# Fitting a nanobody to a HicB-like antitoxin

The site on this HicB-like antitoxin domain posed a mixed chemical problem. A binder had to accommodate acidic side chains, the polar backbone of a strand and a partly hydrophobic helix, all within one footprint. Every structure and outcome here was computed, and none came from an assay.

Target: MTKITKNERTVFLYPDEDGYIIAEVPSLPGCISQGETRQEALQNIQEAITLHLEVLEERGELIPEDNIEITSVKL

Starting nanobody: DVQLVESGGGLVQPGGSLRLSCAASGRTSSIKVMGWFRQAPGKEREFIGAIFVRRGRIYYALSEKGRFTISRDNSKNTLYLQMNSLRPEDTAVYYCAANDTPFFTALGMEYWGQGTLVTVSS

Here is the predicted structure of the unmutated complex.
């Protein structure tokens, strides 16, 4: 069961050519998932993020900050 | 289980090229994703790119500048990394990794190779 708290991670979510949904975590390079649906891709990336952060904590290593602002500009 | 063996590393001059190979053996039919990482001395392991095996779709790190190309030979279960225009900062141990899950993450990969050293120096 997943709980949402103040500690969130920015995820890039986009379809590939075959309609699969890809999720990437820009603050955690190499943290990528896929799913046949948006929900599946999000569930998979949540598992990947959780594992990644748990290993960092076990090693006593610095947790990368999620200092990402998503914005747009007019063309 | 699954074993990954990298090869093709070595000493190369700046501007040169190398092709790394990663041969997978054992229970390879369960592998869903493979990828390349590198680790320079004193630095954290850095993601290069990954391939979702069944679909053949390749994803590169956001920081990747297009000098490296990933490919895979499905018939040989071999993953390749073609590295061009090499620079001294590309000096690192290059690792192949694989997972049975539909995700790829630097710290949670189930199978890792031993690494192959690439040194870029004049």
């Amino acid at each position: 069961m997943t709980k949402i708290t103040k500690n969130e991670r920015t995820v890039f979510l986009y379809p590939d050519e075959d309609g699969y949904i890809i999720a990437e975590v820009p603050s955690l390079p190499g943290c990528i998932s896929q799913g046949e649906t948006r929900q599946e891709a999000l569930q998979n990336i949540q598992e990947a993020i959780t594992l990644h952060l748990e290993v960092l904590e076990e090693r006593g290593e610095l947790i990368p900050e999620d200092n990402i602002e998503i914005t747009s500009v007019k063309l | 289980d699954v074993q990954l063996v990298e090869s093709g590393g070595g000493l190369v001059q700046p501007g040169g090229s190398l092709r790394l190979s990663c041969a997978a053996s054992g229970r390879t039919s369960s592998i869903k994703v493979m990828g390349w990482f590198r680790q320079a001395p004193g630095k954290e392991r850095e993601f290069i790119g990954a391939i979702f095996v069944r679909r053949g779709r390749i994803y590169y790190a956001l920081s990747e500048k297009g000098r490296f190309t990933i490919s895979r030979d499905n018939s040989k279960n071999t993953l390749y990394l073609q590295m061009n225009s090499l620079r001294p900062e590309d000096t690192a141990v290059y690792y192949c990794a694989a997972n049975d899950t539909p995700f790829f993450t630097a710290l949670g990969m189930e199978y890792w190779g031993q690494g192959t050293l690439v040194t870029v120096s004049s």

Numbering runs sequentially along each chain, without an antibody scheme. Each mutant was built from and compared with the incumbent, the best design so far. Mutations were always in the nanobody, and the residues they touched were the target's.

1. Arg55 to Ile came with Phe103 to Lys. In CDR2, Arg55 had formed salt bridges with target Asp16 and Asp18, rested on Tyr20 and hydrogen-bonded to Gln34. In CDR3, Phe103 had lain against target Ser33, Glu47 and Ala48. The pair weakened the predicted interaction. No reliable pose emerged, and neither mutation could be blamed alone.

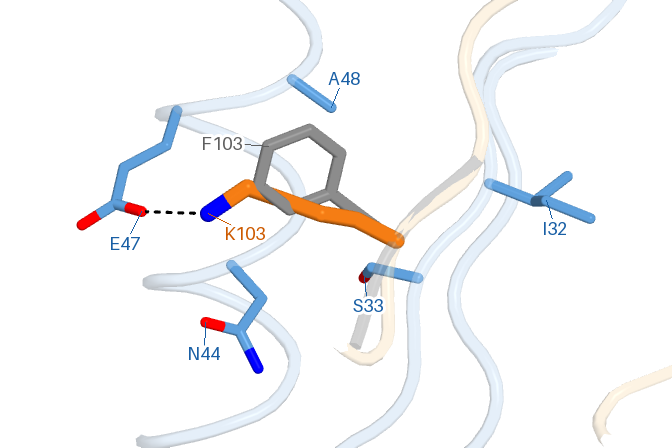
Phe103 to Lys is shown near target Ser33, Glu47 and Ala48, with the old side chain gray, the new one orange and target residues blue. These views use one predicted model apiece and draw its polar contacts as dashes; some don't hold up in repeat predictions, and the text doesn't count them.

2. Phe104 to Leu changed a CDR3 residue whose backbone hydrogen-bonded to that of target Ile32. Modelled recognition was about the same, and the incumbent stayed. Leucine touched Ile32 and kept the bond, which probably did not need an aromatic ring.

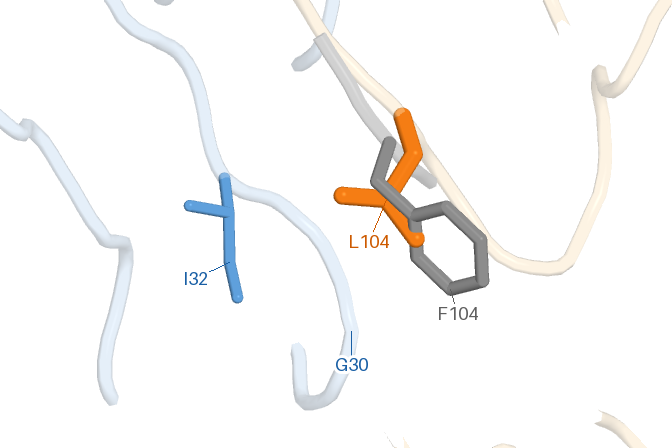
Phe104 to Leu is shown with target Gly30 and Ile32.

3. Thr105 to Asp replaced a CDR3 residue that shared a backbone hydrogen bond with target Gly30, touched Cys31 and hydrogen-bonded to His52. Predicted binding got better, making this the incumbent. Aspartate lost the Gly30 bond but kept the other contacts and also packed against His52, perhaps a good partner for a carboxylate.

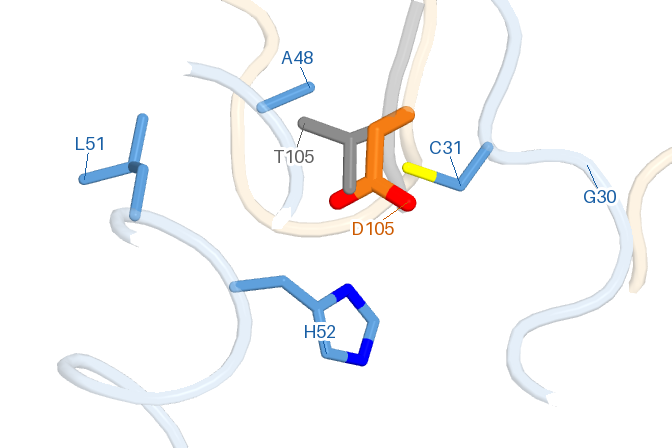
Thr105 to Asp is shown with target Gly30, Cys31 and His52.

4. Phe52 to His came with Gly108 to Ser. Phe52, in CDR2, had covered target Ile32, Ser33 and Gln34, while Gly108, in CDR3, had grazed Leu51. Computed binding worsened sharply, leaving no trustworthy pose. A more polar ring may have suited that strand poorly, though serine could have contributed.

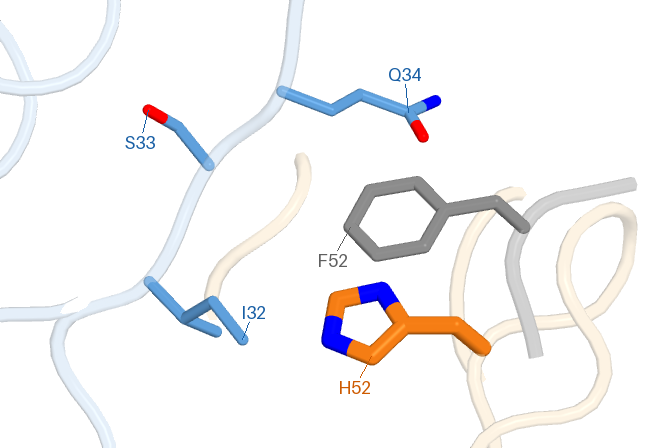
Phe52 to His is shown with target Ile32, Ser33 and Gln34.

5. Phe103 to Leu and Leu107 to Thr altered CDR3 contacts along the target helix, the former at Glu47 and Ala48, the latter at His52, Val55 and Leu56. In the model, they appeared to impair binding severely. The pose was uncertain, but smaller side chains plausibly buried less hydrophobic surface.

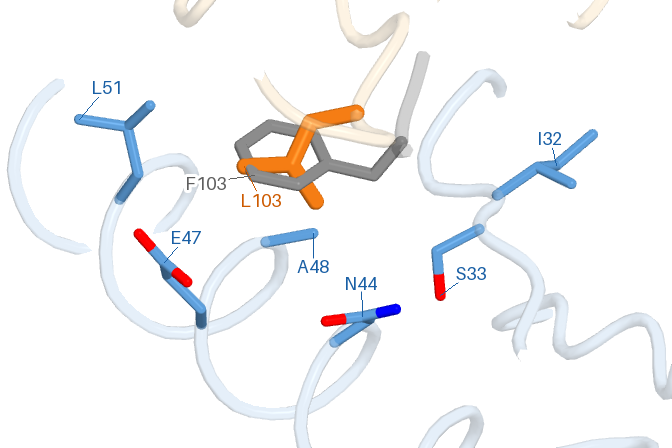
Phe103 to Leu is shown with target Ser33, Glu47 and Ala48.

6. Pro102 to Thr changed a CDR3 residue that touched target Asn44 and made a backbone hydrogen bond with Gln34. It weakened the predicted interaction. Threonine hydrogen-bonded to Asn44 but lost the Gln34 bond, suggesting that proline's rigidity had helped position the loop.

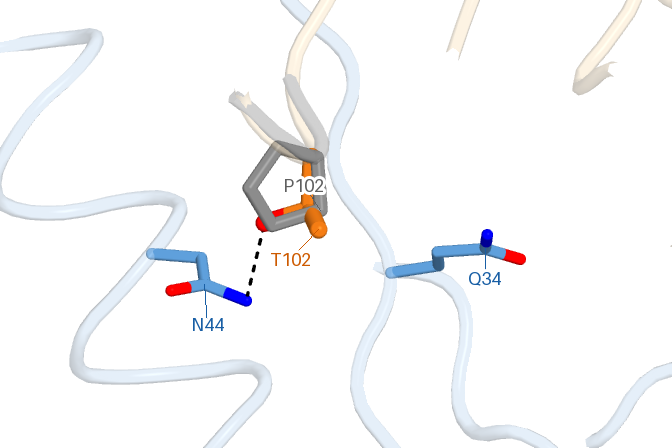
Pro102 to Thr is shown with target Gln34 and Asn44.

7. Lys32 to Asn came with Asp105 to Ala. Lys32, in CDR1, had no lasting contact, while Asp105 had engaged target Cys31 and His52. Predicted recognition was better, and both mutations entered the incumbent. Ala105 settled against target Ala48, and nanobody Phe104 and Ala106 reached target Gly30, Ala106 with a backbone hydrogen bond. A smaller residue may have let the loop reseat, although neither mutation was isolated.

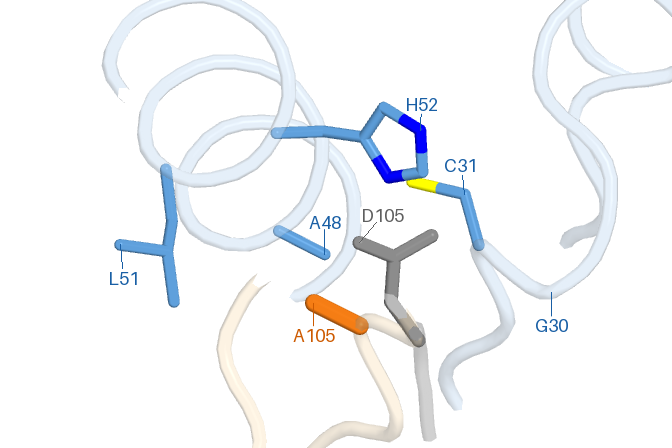
Asp105 to Ala is shown with target Cys31, Ala48 and His52.

8. Ala105 to Thr restored the starting residue where alanine had touched target Ala48. Computed binding got worse. Threonine recovered its old contacts with Gly30, Cys31 and His52, but nanobody Phe104 and Ala106 stopped packing against Gly30. The neighbours' fit apparently mattered more than threonine's hydrogen bonds.

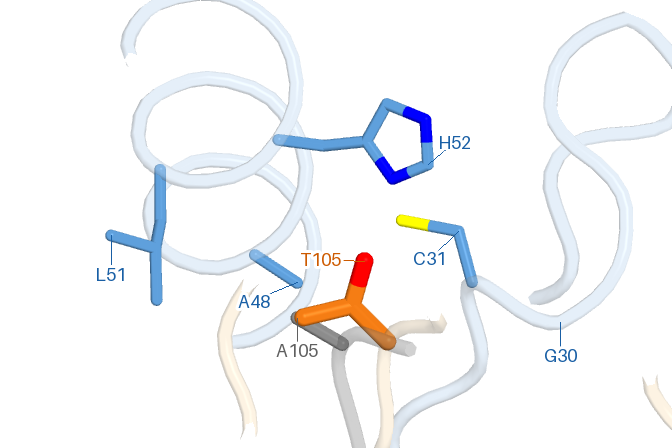
Ala105 to Thr is shown with target Gly30, Ala48 and His52.

9. Arg57 to Asn came with Phe104 to Pro. Arg57, in CDR2, had leaned on target Asp16, while Phe104 had touched Gly30 and bonded to the Ile32 backbone. Predicted binding worsened greatly. Asn57 hydrogen-bonded to target Gln34, but Pro104 only brushed Ile32. Proline has no amide hydrogen to donate, making the lost backbone bond a likely cause.

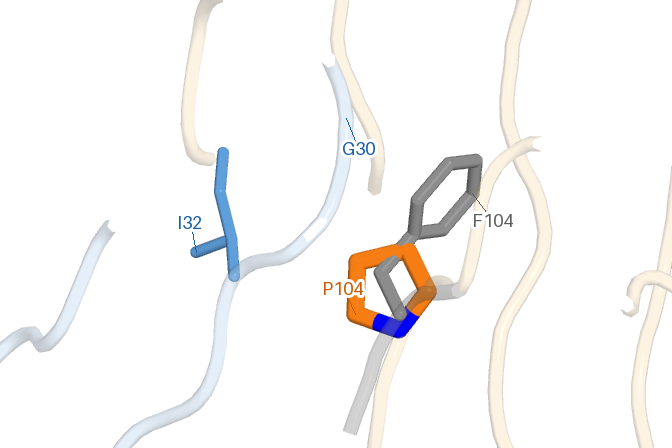
Phe104 to Pro is shown with target Gly30 and Ile32.

10. Phe103 to Tyr came with Gly108 to Asn. The ring had sat among target Ser33, Glu47, Ala48 and Leu51, and glycine had skimmed Leu51. The pair appeared to impair modelled binding. Tyr103 added a hydrogen bond to Glu47 and Asn108 pressed on Leu51, while nanobody Ala105 left Ala48. Burying polar groups may have cost more than the new contacts returned.

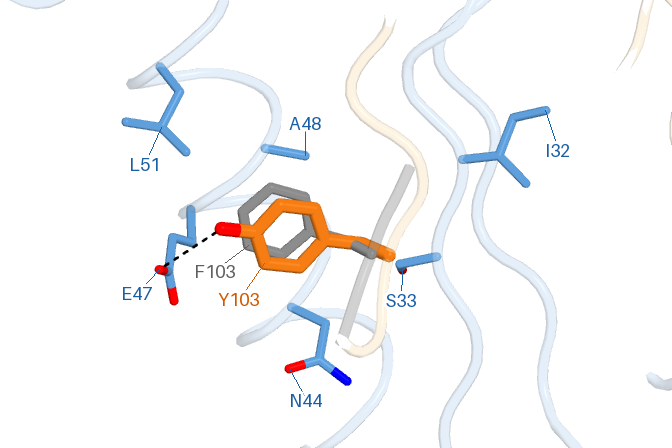
Phe103 to Tyr is shown with target Asn44, Glu47 and Leu51.

11. Arg55 to Glu reversed the charge facing target Asp16 and Asp18, while Leu107 to Pro changed the residue lying on His52, Val55 and Leu56. Together they weakened the predicted interaction. Proline kept those helix contacts and added a backbone hydrogen bond to target Arg59. Glutamate retained Tyr20 and Gln34 but lost both salt bridges, a plausible source of the penalty.

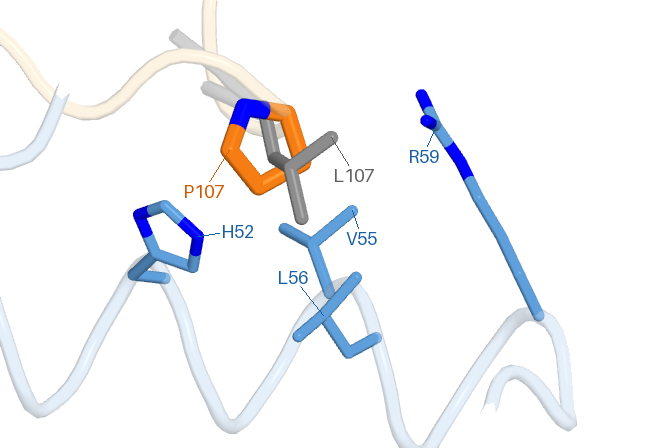
Leu107 to Pro is shown with target His52, Val55, Leu56 and Arg59.

12. Arg55 to His and Leu107 to Val changed the same contacts with the target's aspartates and helix. Computed recognition was far poorer, with no dependable pose. Both replacements were shorter, and histidine is mostly neutral, so either patch could have suffered.

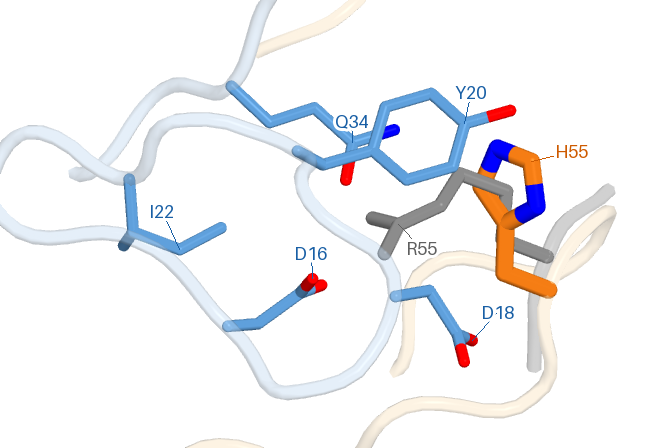
Arg55 to His is shown with target Asp16, Asp18 and Tyr20.

13. Arg55 to Lys kept a positive charge where arginine had engaged target Asp16, Asp18, Tyr20 and Gln34. Predicted binding got much worse. Lysine held only Tyr20, through packing and a hydrogen bond. Charge alone seemed insufficient without arginine's broad guanidinium group, which can reach several partners at once.

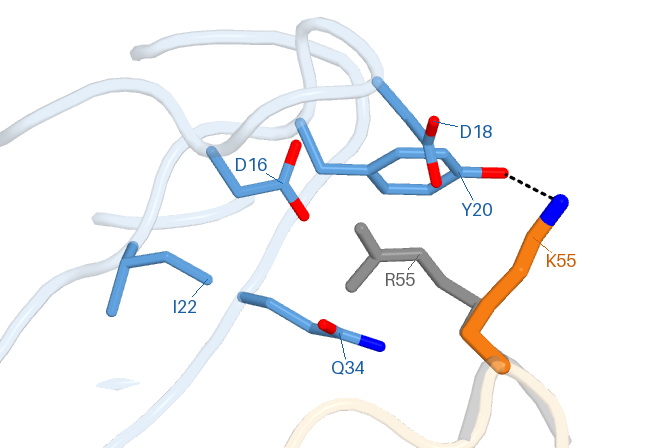
Arg55 to Lys is shown with target Asp16, Asp18, Tyr20 and Gln34.

14. Arg55 to Leu put a hydrocarbon where arginine had bridged the target's aspartates. Modelled binding worsened steeply, and no convincing pose remained. Leucine presumably could not replace those polar interactions.

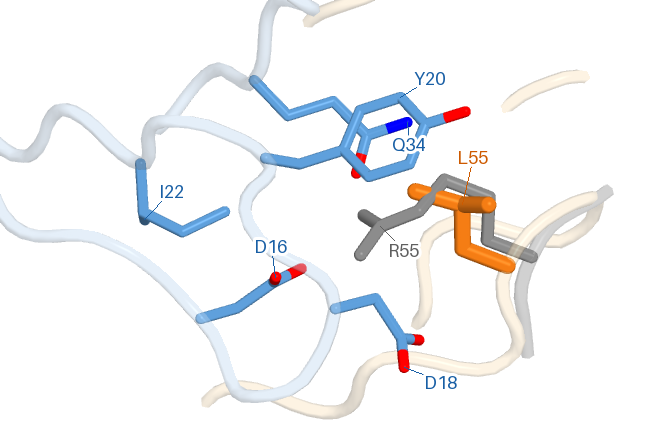
Arg55 to Leu is shown with target Asp16, Asp18 and Tyr20.

15. Phe52 to His and Leu107 to Gln changed the residues covering the target strand around Ile32 and the helix around Val55. In the model, they appeared to impair binding badly. The pose was unresolved, so the loss of hydrophobic packing at both patches remained a guess.

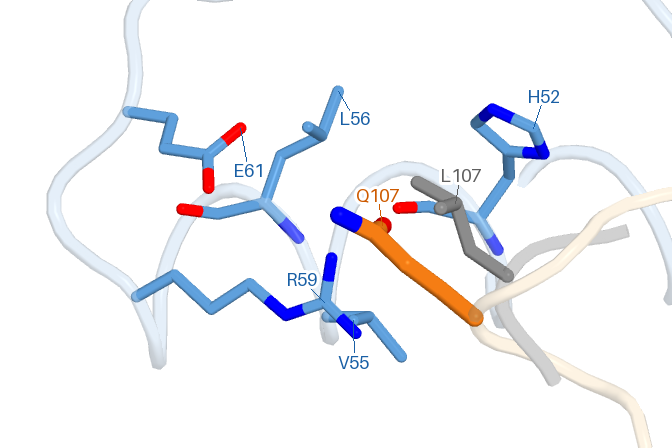
Leu107 to Gln is laid onto the earlier design's pose beside target His52, Val55 and Leu56.

16. Arg57 to Ile and Pro102 to Lys replaced residues touching target Asp16 and Asn44, respectively. They left the predicted interaction essentially alone and were not kept. Isoleucine still touched Asp16, while lysine merely grazed Ser33, Gln34 and Asn44. Neither original residue seemed essential, and the contacts did not explain why this pair was tolerated when Thr102 was not.

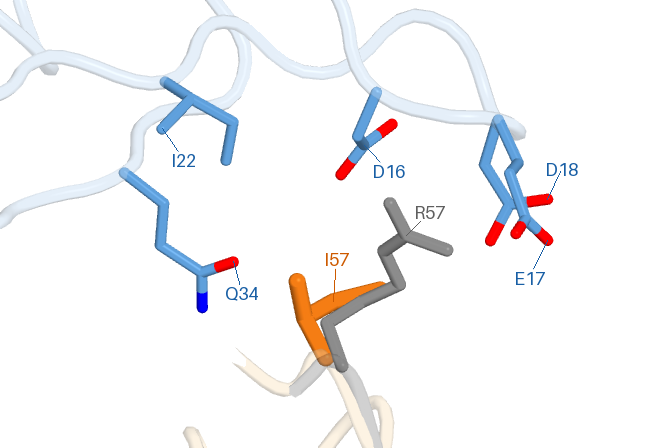
Arg57 to Ile is shown with target Asp16, Glu17 and Asp18.

17. Ile58 to Thr came with Gly108 to Ala. Ile58, in CDR2, had no persistent contact, and Gly108 had scarcely reached target Leu51. Predicted recognition was better, and both mutations joined the incumbent. Ala108 packed against Leu51 and the nanobody's Ala106 backbone hydrogen-bonded to target His52, though Ala105 lost its contact with Ala48. The added methyl plausibly filled a gap, but Thr58 may also have helped.

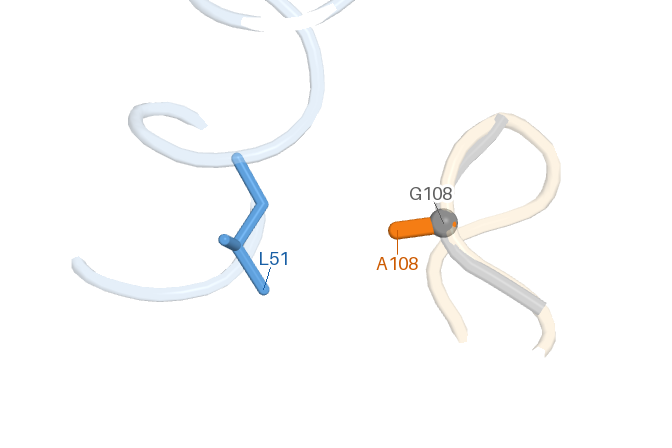
Gly108 to Ala is shown with target Leu51.

18. Arg57 to His changed a residue that now formed a salt bridge with target Glu17. Computed binding got worse. Histidine hydrogen-bonded to target Asp16 instead, while nanobody Arg55 lost its bonds to Asp16 and Gln34. Since isoleucine had been tolerated here, histidine may have disturbed the local network beyond simply removing a charge.

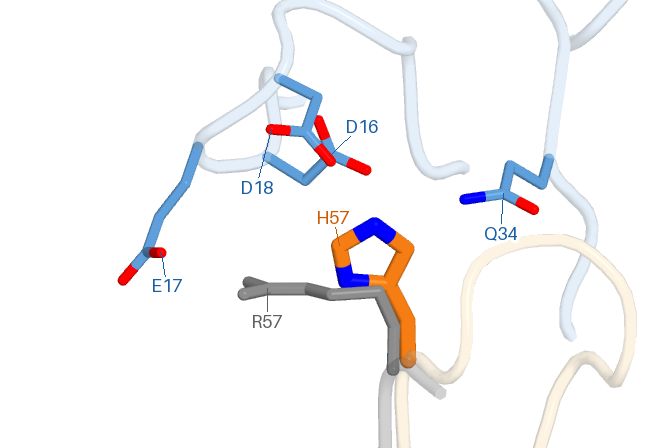
Arg57 to His is shown with target Asp16, Glu17 and Gln34.

19. Phe104 to Leu came with Ala106 to Ser. Both old residues had touched target Gly30, with backbone hydrogen bonds from Phe104 to Ile32 and from Ala106 to Gly30 and His52. Predicted binding worsened. Leucine preserved its position's contacts, while serine bonded to the target's Pro29 backbone and lost His52. Leucine had been harmless in an earlier background, making serine the likelier cause.

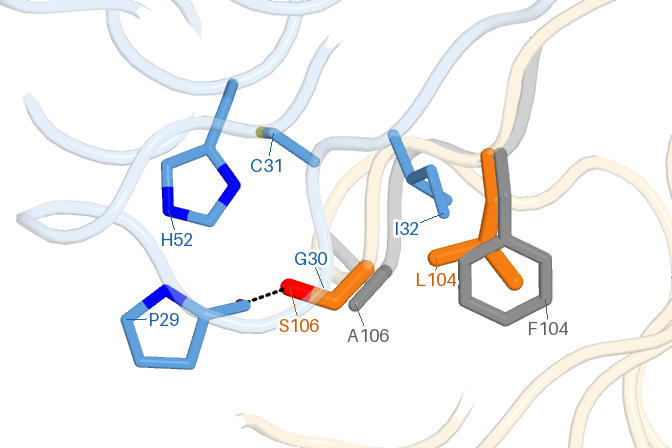
Phe104 to Leu and Ala106 to Ser are shown with target Pro29, Gly30, Ile32 and His52.

The best design was mutant 17, carrying Lys32 to Asn, Ile58 to Thr, Thr105 to Ala and Gly108 to Ala. Its predicted binding was far better than the starting nanobody's, and its interface was modelled with confidence.

Final nanobody: DVQLVESGGGLVQPGGSLRLSCAASGRTSSINVMGWFRQAPGKEREFIGAIFVRRGRTYYALSEKGRFTISRDNSKNTLYLQMNSLRPEDTAVYYCAANDTPFFAALAMEYWGQGTLVTVSS

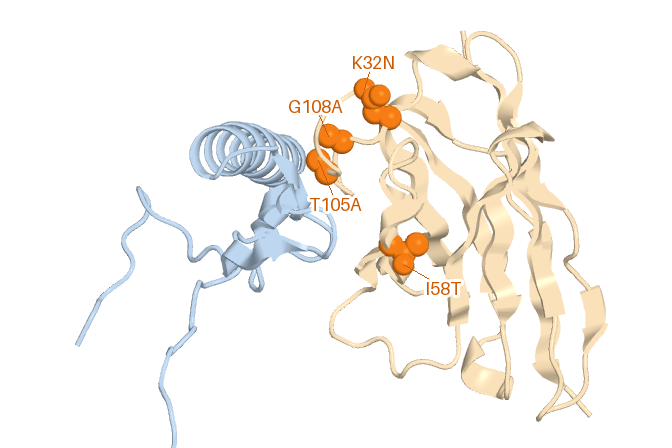
The final complex is shown with the target pale blue, the binder pale orange and side chains that differ from the start as orange spheres.

In CDR2, the predictions favored arginine at 55 facing target Asp16 and Asp18, and phenylalanine at 52 over the strand. In CDR3, they favored hydrophobic Phe103 and Leu107 against the helix, a residue at 104 able to bond to the target's Ile32 backbone, and small alanines at 105, 106 and 108. Nanobody positions 57 and 102 allowed some variation, though nothing tried beat arginine and proline. Several of these preferences rested on paired mutations. With that caveat, the predictions argued against replacing Arg55, even with lysine, against proline at 104, and against shrinking the large hydrophobic side chains at 52, 103 and 107 or making them polar.